Researcher: This site on the DUF1413 domain-containing protein from Aeromonas is largely helical and mixes amides, hydroxyls and lysines with greasy side chains. How does an antibody cover the nonpolar parts while satisfying the polar ones?

The target sequence is MNMLNTAQIAQAQQLVDNMAKGTYTVKQIFGTSWANVPKKNLYGKCFKDAVMNGKINNIGFNTIKSNNHNVYDIK

The starting antibody Fv is VH: QVQLVQSGAEVKKPGASVKVSCKASGYSITSGGFNWVRQAPGQGLEWIGWIGIGFDLTKYNEKFKGRVTMTRDTSISTAYMELSRLRSDDTAVYYCATEAHIGRSWLFYWGQGTLVTVSS VL: DIQMTQSPSSLSASVGDRVTITCKASQNIDDDLAWFQQKPGKAPKALIYSASSLQSGVPSRFSGSGSGTDFTLTISSLQPEDFATYYCQQYYDSPLTFGQGTKLEIK

The predicted pose of the binder on its target:
């Protein structure tokens, strides 16, 4: 997986659309379902790339937290 | 108000299959997918698996792999769990559960439970 | 698999008491821990998520603390409706696993 495919982008968009305005990691956006994501580090990288390239609406990259966790602004 | 409403109790013989449904209403709350959890009489909670919205649509507890199938129909906001080759130790209350982010809160919702009794 | 161990397995207390229940994970789970309350014949009800965040609609006498492997649920002043079984659950990695439960009984 080099980048999120069309289905993964649609899933990510649904997750983002259901979040309240605020700041979140990708883990927080997924909630407890994050436990079921395979290859979480690779997914996190691909998710960041999708946000940075404007493929997911209403979300922007904010910063990197102390644990190298990417933080995103929703809305 | 979010609700998860499950199908009614079932009585089955060993070797049969059961399919339990879980209908979500209130919000469009299926963003995190559906978990299935069971509880045998007088026992604790045991996770069976999860069905989600993504490229990995299902994840099953290895204990049930080969006997469990989880599906969903998003048009009616309903998840299904089918357990095959039933044994007497599959007697339990089966719960569906999901979570949603409403405002700034995670909200966990559980169905009312479905008693499945497996007896000869 | 991540094992969750609750202590105590059962507990007797009186209305108004302060109660603590602990949950220990067999490995680091960060703060990926929820607490549930279950009354006989009823589905579990969520109390706490992310180790310390109170679920909406849950009374403020419930609180959670901890991270890593050691977690605590506290009820600051027991009410009659709080007598139930309490479960912790990790959601750090699959399979999702629960503690064995702590039964809280009236003295």
């Amino acid at each position: 997986m080099n980048m999120l495919n069309t289905a993964q982008i649609a899933q990510a968009q649904q997750l983002v659309d259901n979040m309240a305005k605020g700041t979140y990691t990708v883990k927080q956006i997924f909630g407890t379902s994050w436990a079921n994501v395979p290859k979480k580090n690779l997914y996190g990288k691909c998710f960041k790339d999708a946000v940075m390239n404007g493929k997911i609406n209403n979300i922007g990259f904010n910063t990197i937290k102390s644990n190298n966790h990417n933080v995103y602004d929703i809305k | 108000q979010v609700q998860l409403v499950q199908s009614g109790a079932e009585v089955k013989k060993p070797g049969a299959s059961v399919k339990v449904s879980c209908k979500a209403s209130g919000y469009s709350i299926t963003s995190g997918g559906f978990n299935w959890v069971r509880q045998a009489p007088g026992q604790g909670l045991e996770w069976i698996g999860w069905i989600g919205i993504g490229f990995d649509l299902t994840k099953y507890n290895e204990k049930f792999k080969g006997r469990v199938t989880m599906t969903r129909d998003t048009s009616i906001s309903t998840a299904y769990m089918e357990l095959s080759r039933l044994r007497s130790d599959d007697t339990a209350v089966y719960y569906c559960a999901t979570e949603a982010h409403i405002g700034r809160s995670w909200l966990f919702y559980w169905g009312q439970g479905t008693l499945v009794t497996v007896s000869s | 698999d991540i094992q969750m161990t609750q202590s105590p397995s059962s507990l007797s207390a009186s209305v108004g008491d302060r109660v603590t229940i602990t949950c220990k994970a067999s490995q680091n789970i960060d703060d990926d821990l929820a607490w549930f309350q279950q009354k006989p014949g009823k589905a579990p009800k969520a109390l706490i998520y992310s180790a310390s965040s109170l679920q909406s609609g849950v009374p403020s006498r419930f609180s959670g603390s901890g991270s890593g492997t050691d977690f605590t649920l506290t009820i600051s002043s027991l009410q009659p409706e709080d007598f139930a079984t309490y479960y912790c659950q990790q959601y750090y990695d699959s399979p999702l696993t629960f503690g064995q439960g702590t039964k809280l009984e009236i003295k």

Modeller: HC and LC mark the antibody's heavy and light chains, each numbered sequentially, and unprefixed residues in contacts are the target's. All structures and outcomes here are computed, and none has been checked by experiment. Each mutant is compared with the reference, the best design so far.

Researcher: What about HC phenylalanine 55 to isoleucine, glycine 103 to methionine and tryptophan 106 to tyrosine?

Modeller: Predicted binding is reduced. In the reference, HC Phe55 rests against Gln8, HC Trp106 covers Gly31, and HC Gly103 grazes Ala20. Shrinking the aromatics may cost packing, but the mutant cannot be placed reliably, so its contacts are unknown.

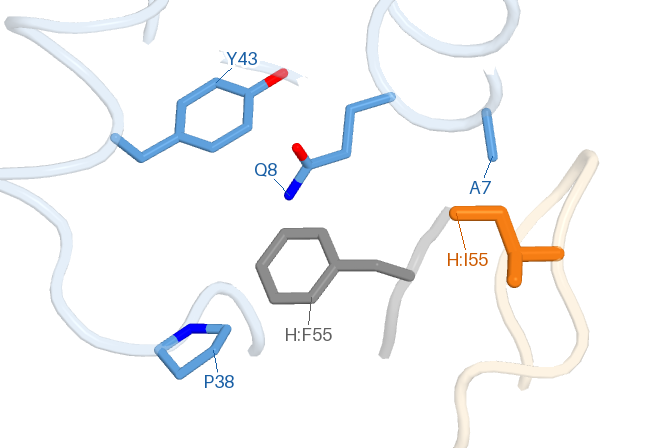
HC phenylalanine 55 to isoleucine, overlaid on the reference pose near Ala7 and Gln8, with the old side chain gray, the new orange and target residues blue. Each close-up shows one of several predicted models, with close polar atoms joined by dashes; the text follows the consensus of the predictions, so the two can differ.

Researcher: And HC serine 31 to phenylalanine, glycine 54 to glutamine and glutamate 99 to glycine?

Modeller: This is a poorer predicted binder, with an uncertain pose. HC Ser31 originally touches Asn18, while HC Gly54 has no steady partner. Glycine cannot replace the hydrogen bonds from HC Glu99 to the side chain and backbone of Thr32, though any of the substitutions could be responsible.

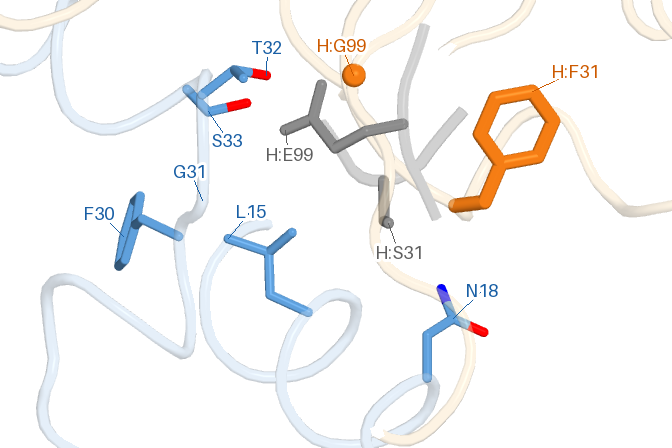
HC glutamate 99 to glycine and serine 31 to phenylalanine, with Asn18 and Thr32.

Researcher: What of HC leucine 57 to asparagine with glutamate 99 to aspartate?

Modeller: Predicted affinity decreases. HC Leu57 has no lasting contact to lose. Aspartate keeps the charge that faces Thr32 but has less reach; without a dependable pose, I cannot say whether that matters.

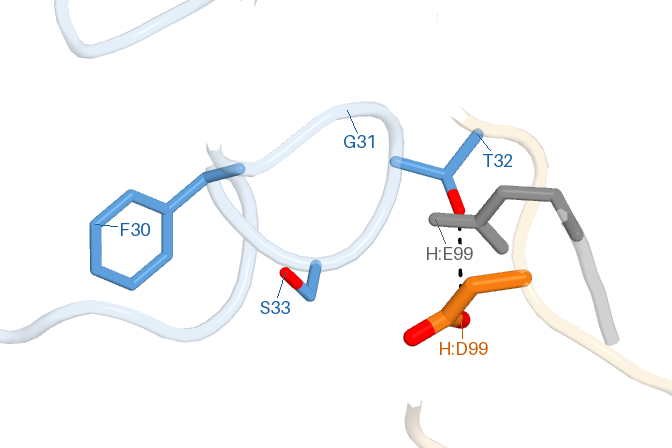
HC glutamate 99 to aspartate beside Thr32 and Ser33.

Researcher: Consider HC aspartate 56 to phenylalanine and phenylalanine 108 to histidine, plus LC aspartate 93 to tyrosine.

Modeller: Together they are predicted to destabilize the complex, and no clear pose emerges. HC Asp56 has no regular partner, but HC Phe108 lies against Thr32 and LC Asp93 forms a salt bridge with Lys40. A more polar ring and a lost charge are both plausible costs.

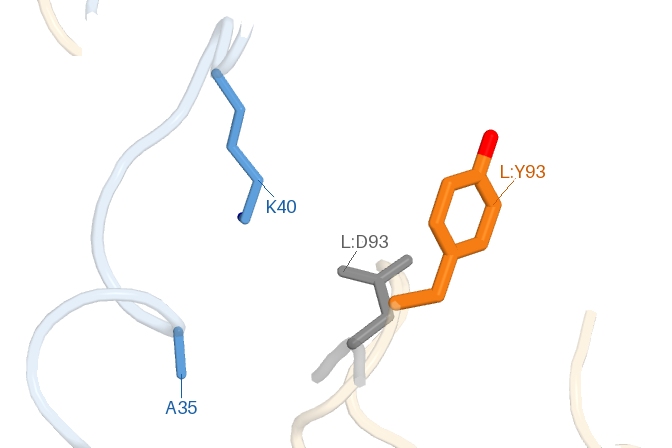
LC aspartate 93 to tyrosine near Ala35 and Lys40.

Researcher: What does HC leucine 57 to asparagine do alone?

Modeller: Predicted binding is reduced, and the placement is unreliable. Since the leucine makes no steady target contact, the contacts don't explain this. The earlier pairing therefore says little against aspartate at HC 99.

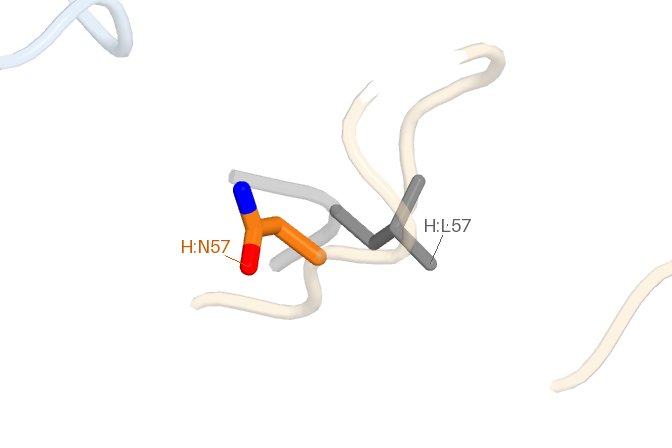
HC leucine 57 to asparagine, with no target residue close enough to draw.

Researcher: And HC arginine 104 to leucine?

Modeller: Predicted binding is greatly improved, making this the reference. The arginine's hydrogen bond to the Lys21 backbone disappears, and leucine finds no stable partner. Elsewhere, the HC Ala100 backbone takes over hydrogen bonding to Thr32 from HC Glu99, HC Ile53 gains Leu15, and HC Trp106 leaves Gly31. I infer that removing the long cation lets this loop, CDR-H3, settle differently.

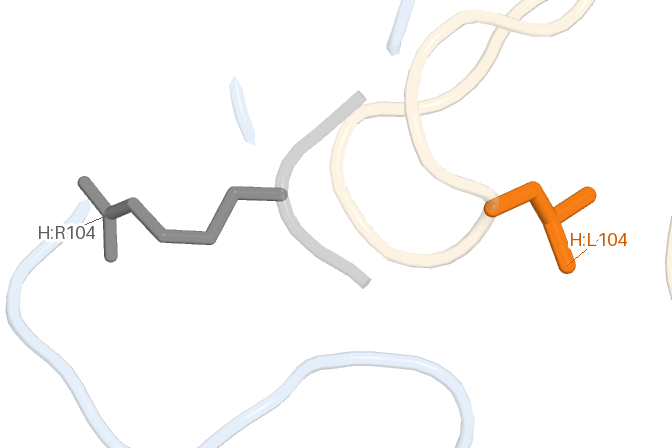
HC arginine 104 to leucine, with the old binder overlaid on the new pose and no target residue close enough to draw.

Researcher: How about HC phenylalanine 55 to isoleucine and aspartate 56 to proline, with LC tyrosine 91 to glycine?

Modeller: Predicted affinity decreases sharply, leaving no trustworthy pose. The rings of HC Phe55 and LC Tyr91, which meet Gln8 and Thr32, are gone. Proline replaces a residue without steady contacts but may constrain CDR-H2. These effects cannot be separated.

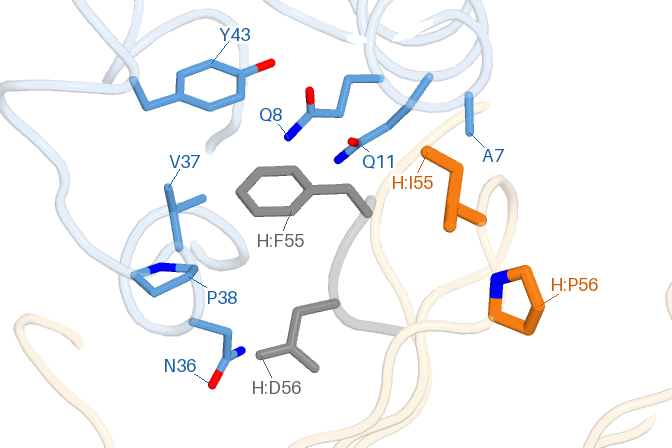
HC phenylalanine 55 to isoleucine and aspartate 56 to proline, overlaid on the reference pose near Ala7, Gln8 and Gln11.

Researcher: Take HC glycine 32 to asparagine, glutamate 99 to aspartate and glycine 103 to methionine.

Modeller: This is a better predicted binder, and all three carry forward. HC Met103 packs against Met19 and Ala20, where glycine only skimmed Met19. HC Asp99 settles against Ser33, which glutamate merely brushed, and HC Asn32 newly grazes Asn18. HC His101 and HC Trp106 gain Gly31, while LC Asp30 loses its salt bridge to Lys27. Flexible, nonpolar methionine plausibly suits its greasy neighbours, but it also appears in an earlier losing combination and is never isolated.

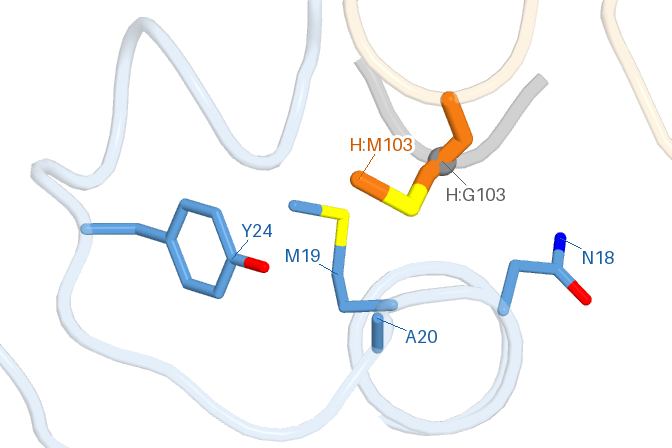
HC glycine 103 to methionine beside Met19, Ala20 and Tyr24.

Researcher: What follows from HC phenylalanine 55 to isoleucine, leucine 57 to asparagine and tryptophan 106 to tyrosine?

Modeller: Predicted binding is strongly reduced. In this reference, those positions pack against Ala7, Gln11 and Gly31, respectively. Each replacement offers less nonpolar surface, although the pose is too uncertain to show what survives.

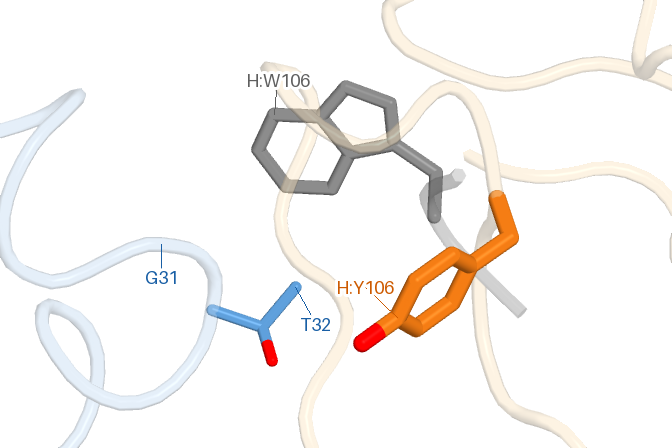
HC tryptophan 106 to tyrosine near Gly31 and Thr32.

Researcher: And just HC leucine 57 to asparagine with tryptophan 106 to tyrosine?

Modeller: This too is a much poorer predicted binder without a settled pose, so the loss does not require changing HC Phe55. Gly31 has no side chain, and a broad indole may cover its backbone better than tyrosine does. The asparagine facing Gln11 could also contribute.

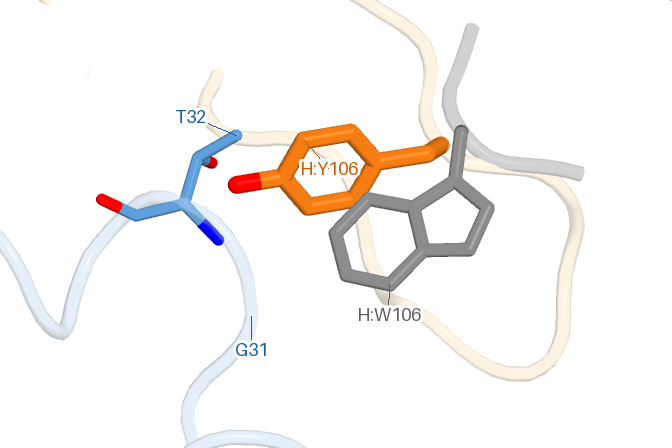
HC tryptophan 106 to tyrosine, shown with Gly31 and Thr32.

Researcher: What about HC phenylalanine 55 to isoleucine with leucine 104 to lysine?

Modeller: Predicted affinity decreases. Unlike leucine, HC Lys104 reaches Asn18 and Met19, hydrogen bonding to the Asn18 backbone. However, HC Ile55 loses Ala7, HC Met103 loses Ala20, HC Trp106 loses Gly31, and HC Ser31 gives up a hydrogen bond to Asn18. As with arginine, a cation here may bond at the expense of the loop's fit, though the isoleucine confounds this.

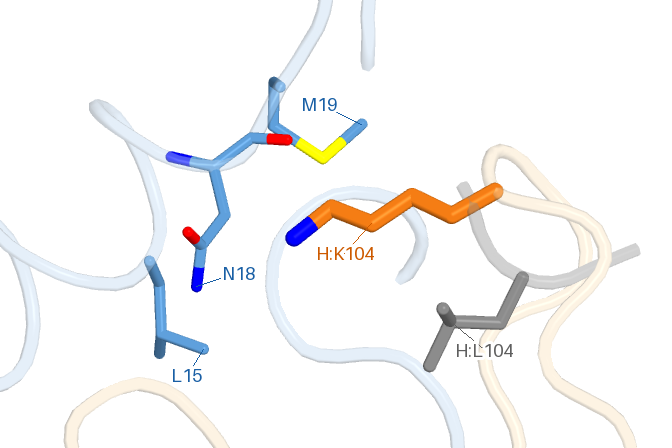
HC leucine 104 to lysine beside Asn18 and Met19.

Researcher: And HC leucine 57 to asparagine with leucine 107 to arginine?

Modeller: The pair is predicted to stabilize the complex and becomes the reference. HC Asn57 retains only a light touch on Gln11, and neither residue at HC 107 holds a target contact. The gains lie elsewhere: the backbones of HC Thr30 and HC Ile53 hydrogen bond to Gln14 and Gln11, respectively, and HC Trp106 adds Thr32. The effect seems indirect, and the asparagine's earlier losses suggest that its value depends on context.

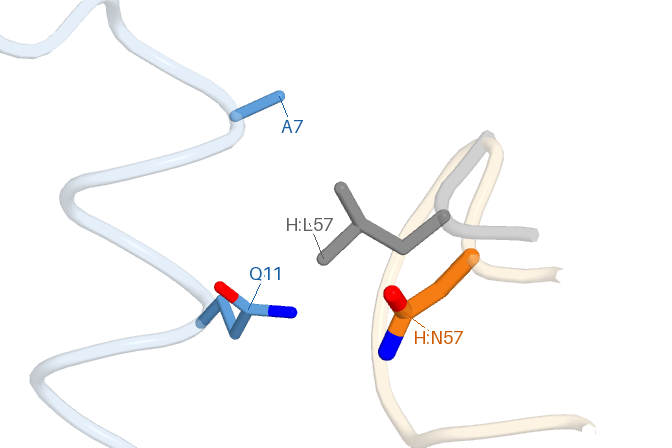
HC leucine 57 to asparagine near Ala7 and Gln11.

Researcher: What happens with HC isoleucine 102 to phenylalanine and LC serine 94 to threonine?

Modeller: Predicted binding is markedly reduced, and the pose shifts. HC Phe102 trades Tyr24 for Met19 and Ala20, while HC Met103 loses Met19, suggesting competition for space. LC Thr94 still touches Asn36 but lacks the serine's hydrogen bonds to Asn36 and the Ala35 backbone. Packing on Ala7 and Gly31 also suffers. Either added bulk could be responsible.

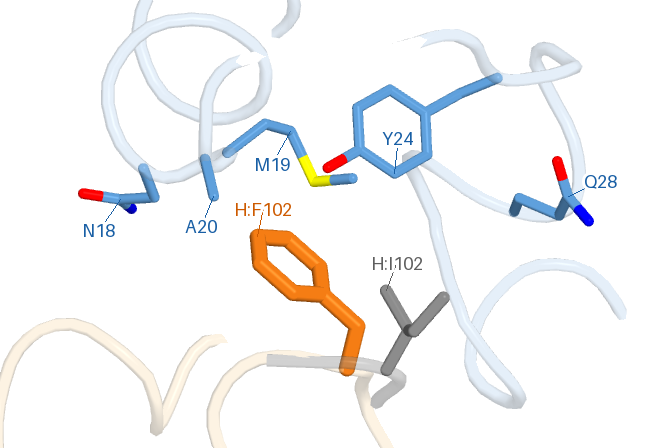
HC isoleucine 102 to phenylalanine among Met19, Ala20 and Tyr24.

Researcher: And HC serine 31 to leucine?

Modeller: Predicted binding is essentially unchanged, so the reference stays. Leucine packs against Asn18, where serine only brushes Leu15 and Asn18. That gain seems offset as HC Thr30 loses its bond to Gln14, HC Phe55 leaves Ala7, and HC Met103 leaves Tyr24.

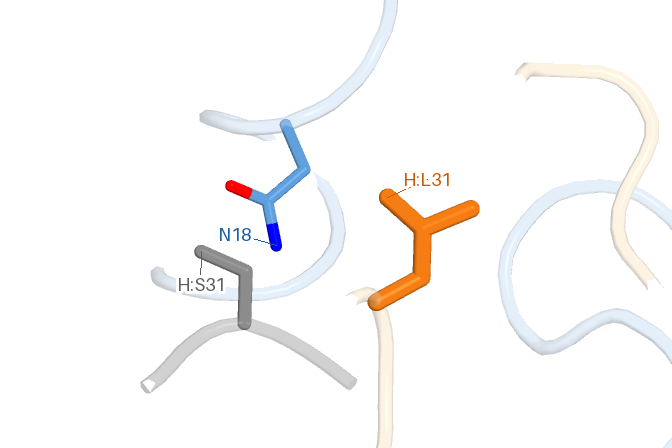
HC serine 31 to leucine beside Asn18.

Researcher: What about HC glycine 54 to leucine, phenylalanine 55 to serine and phenylalanine 108 to tyrosine?

Modeller: Predicted affinity decreases steeply. Where glycine grazed Gln14, HC Leu54 packs against Ala7 and Gln11, but HC Ser55 loses Ala7 and HC Tyr108 scarcely keeps Thr32. HC Asp99 moves from Ser33 to hydrogen bond with Thr32, while the backbone bonds to Gln11 and Gln14 vanish. The new contacts apparently fail to repay the losses.

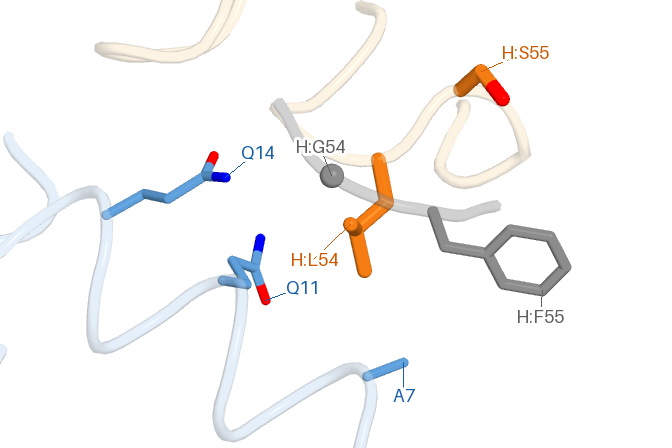
HC glycine 54 to leucine and phenylalanine 55 to serine near Ala7, Gln11 and Gln14.

Researcher: Which design comes out best overall?

Modeller: The one combining HC glycine 32 to asparagine, leucine 57 to asparagine, glutamate 99 to aspartate, glycine 103 to methionine, arginine 104 to leucine and leucine 107 to arginine. It is a far better predicted binder than the start, with a confidently modelled interface.

Its sequence is VH: QVQLVQSGAEVKKPGASVKVSCKASGYSITSNGFNWVRQAPGQGLEWIGWIGIGFDNTKYNEKFKGRVTMTRDTSISTAYMELSRLRSDDTAVYYCATDAHIMLSWRFYWGQGTLVTVSS VL: DIQMTQSPSSLSASVGDRVTITCKASQNIDDDLAWFQQKPGKAPKALIYSASSLQSGVPSRFSGSGSGTDFTLTISSLQPEDFATYYCQQYYDSPLTFGQGTKLEIK

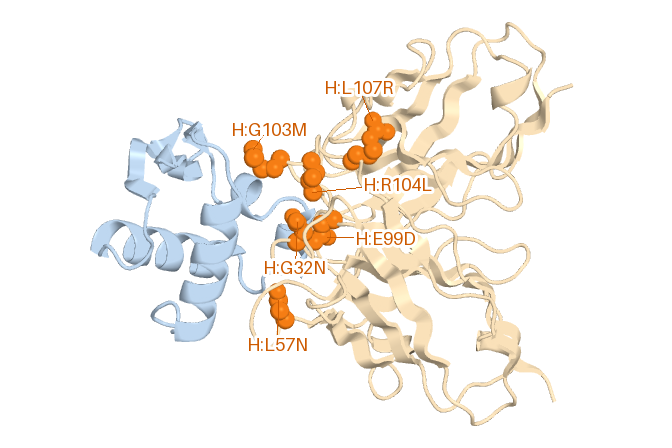
The whole final complex, with the target pale blue, the binder pale orange and side chains that differ from the start as orange spheres.

Researcher: So what does this target want?

Modeller: The predictions favor aromatic cover over Gly31 and Thr32, supplied by HC Trp106, HC Phe108 and LC Tyr91, with the HC Ala100 backbone bonding to Thr32. The patch of Met19, Ala20 and Tyr24 suits nonpolar chains like HC Ile102 and HC Met103, alongside HC His101. The helix from Ala7 to Leu15 takes packing from HC Ile53 and HC Phe55, plus backbone hydrogen bonds to its glutamines. HC Trp50 and small, polar LC Ser94 meet Asn36, while acidic LC Asp32 and LC Asp93 pair with Lys27 and Lys40.

They favor leucine over a long cation at HC 104, the only improvement traced to a single substitution. They also argue against shrinking HC Phe55 or HC Trp106 and enlarging HC Ile102 or LC Ser94, although those warnings all rest on combined substitutions.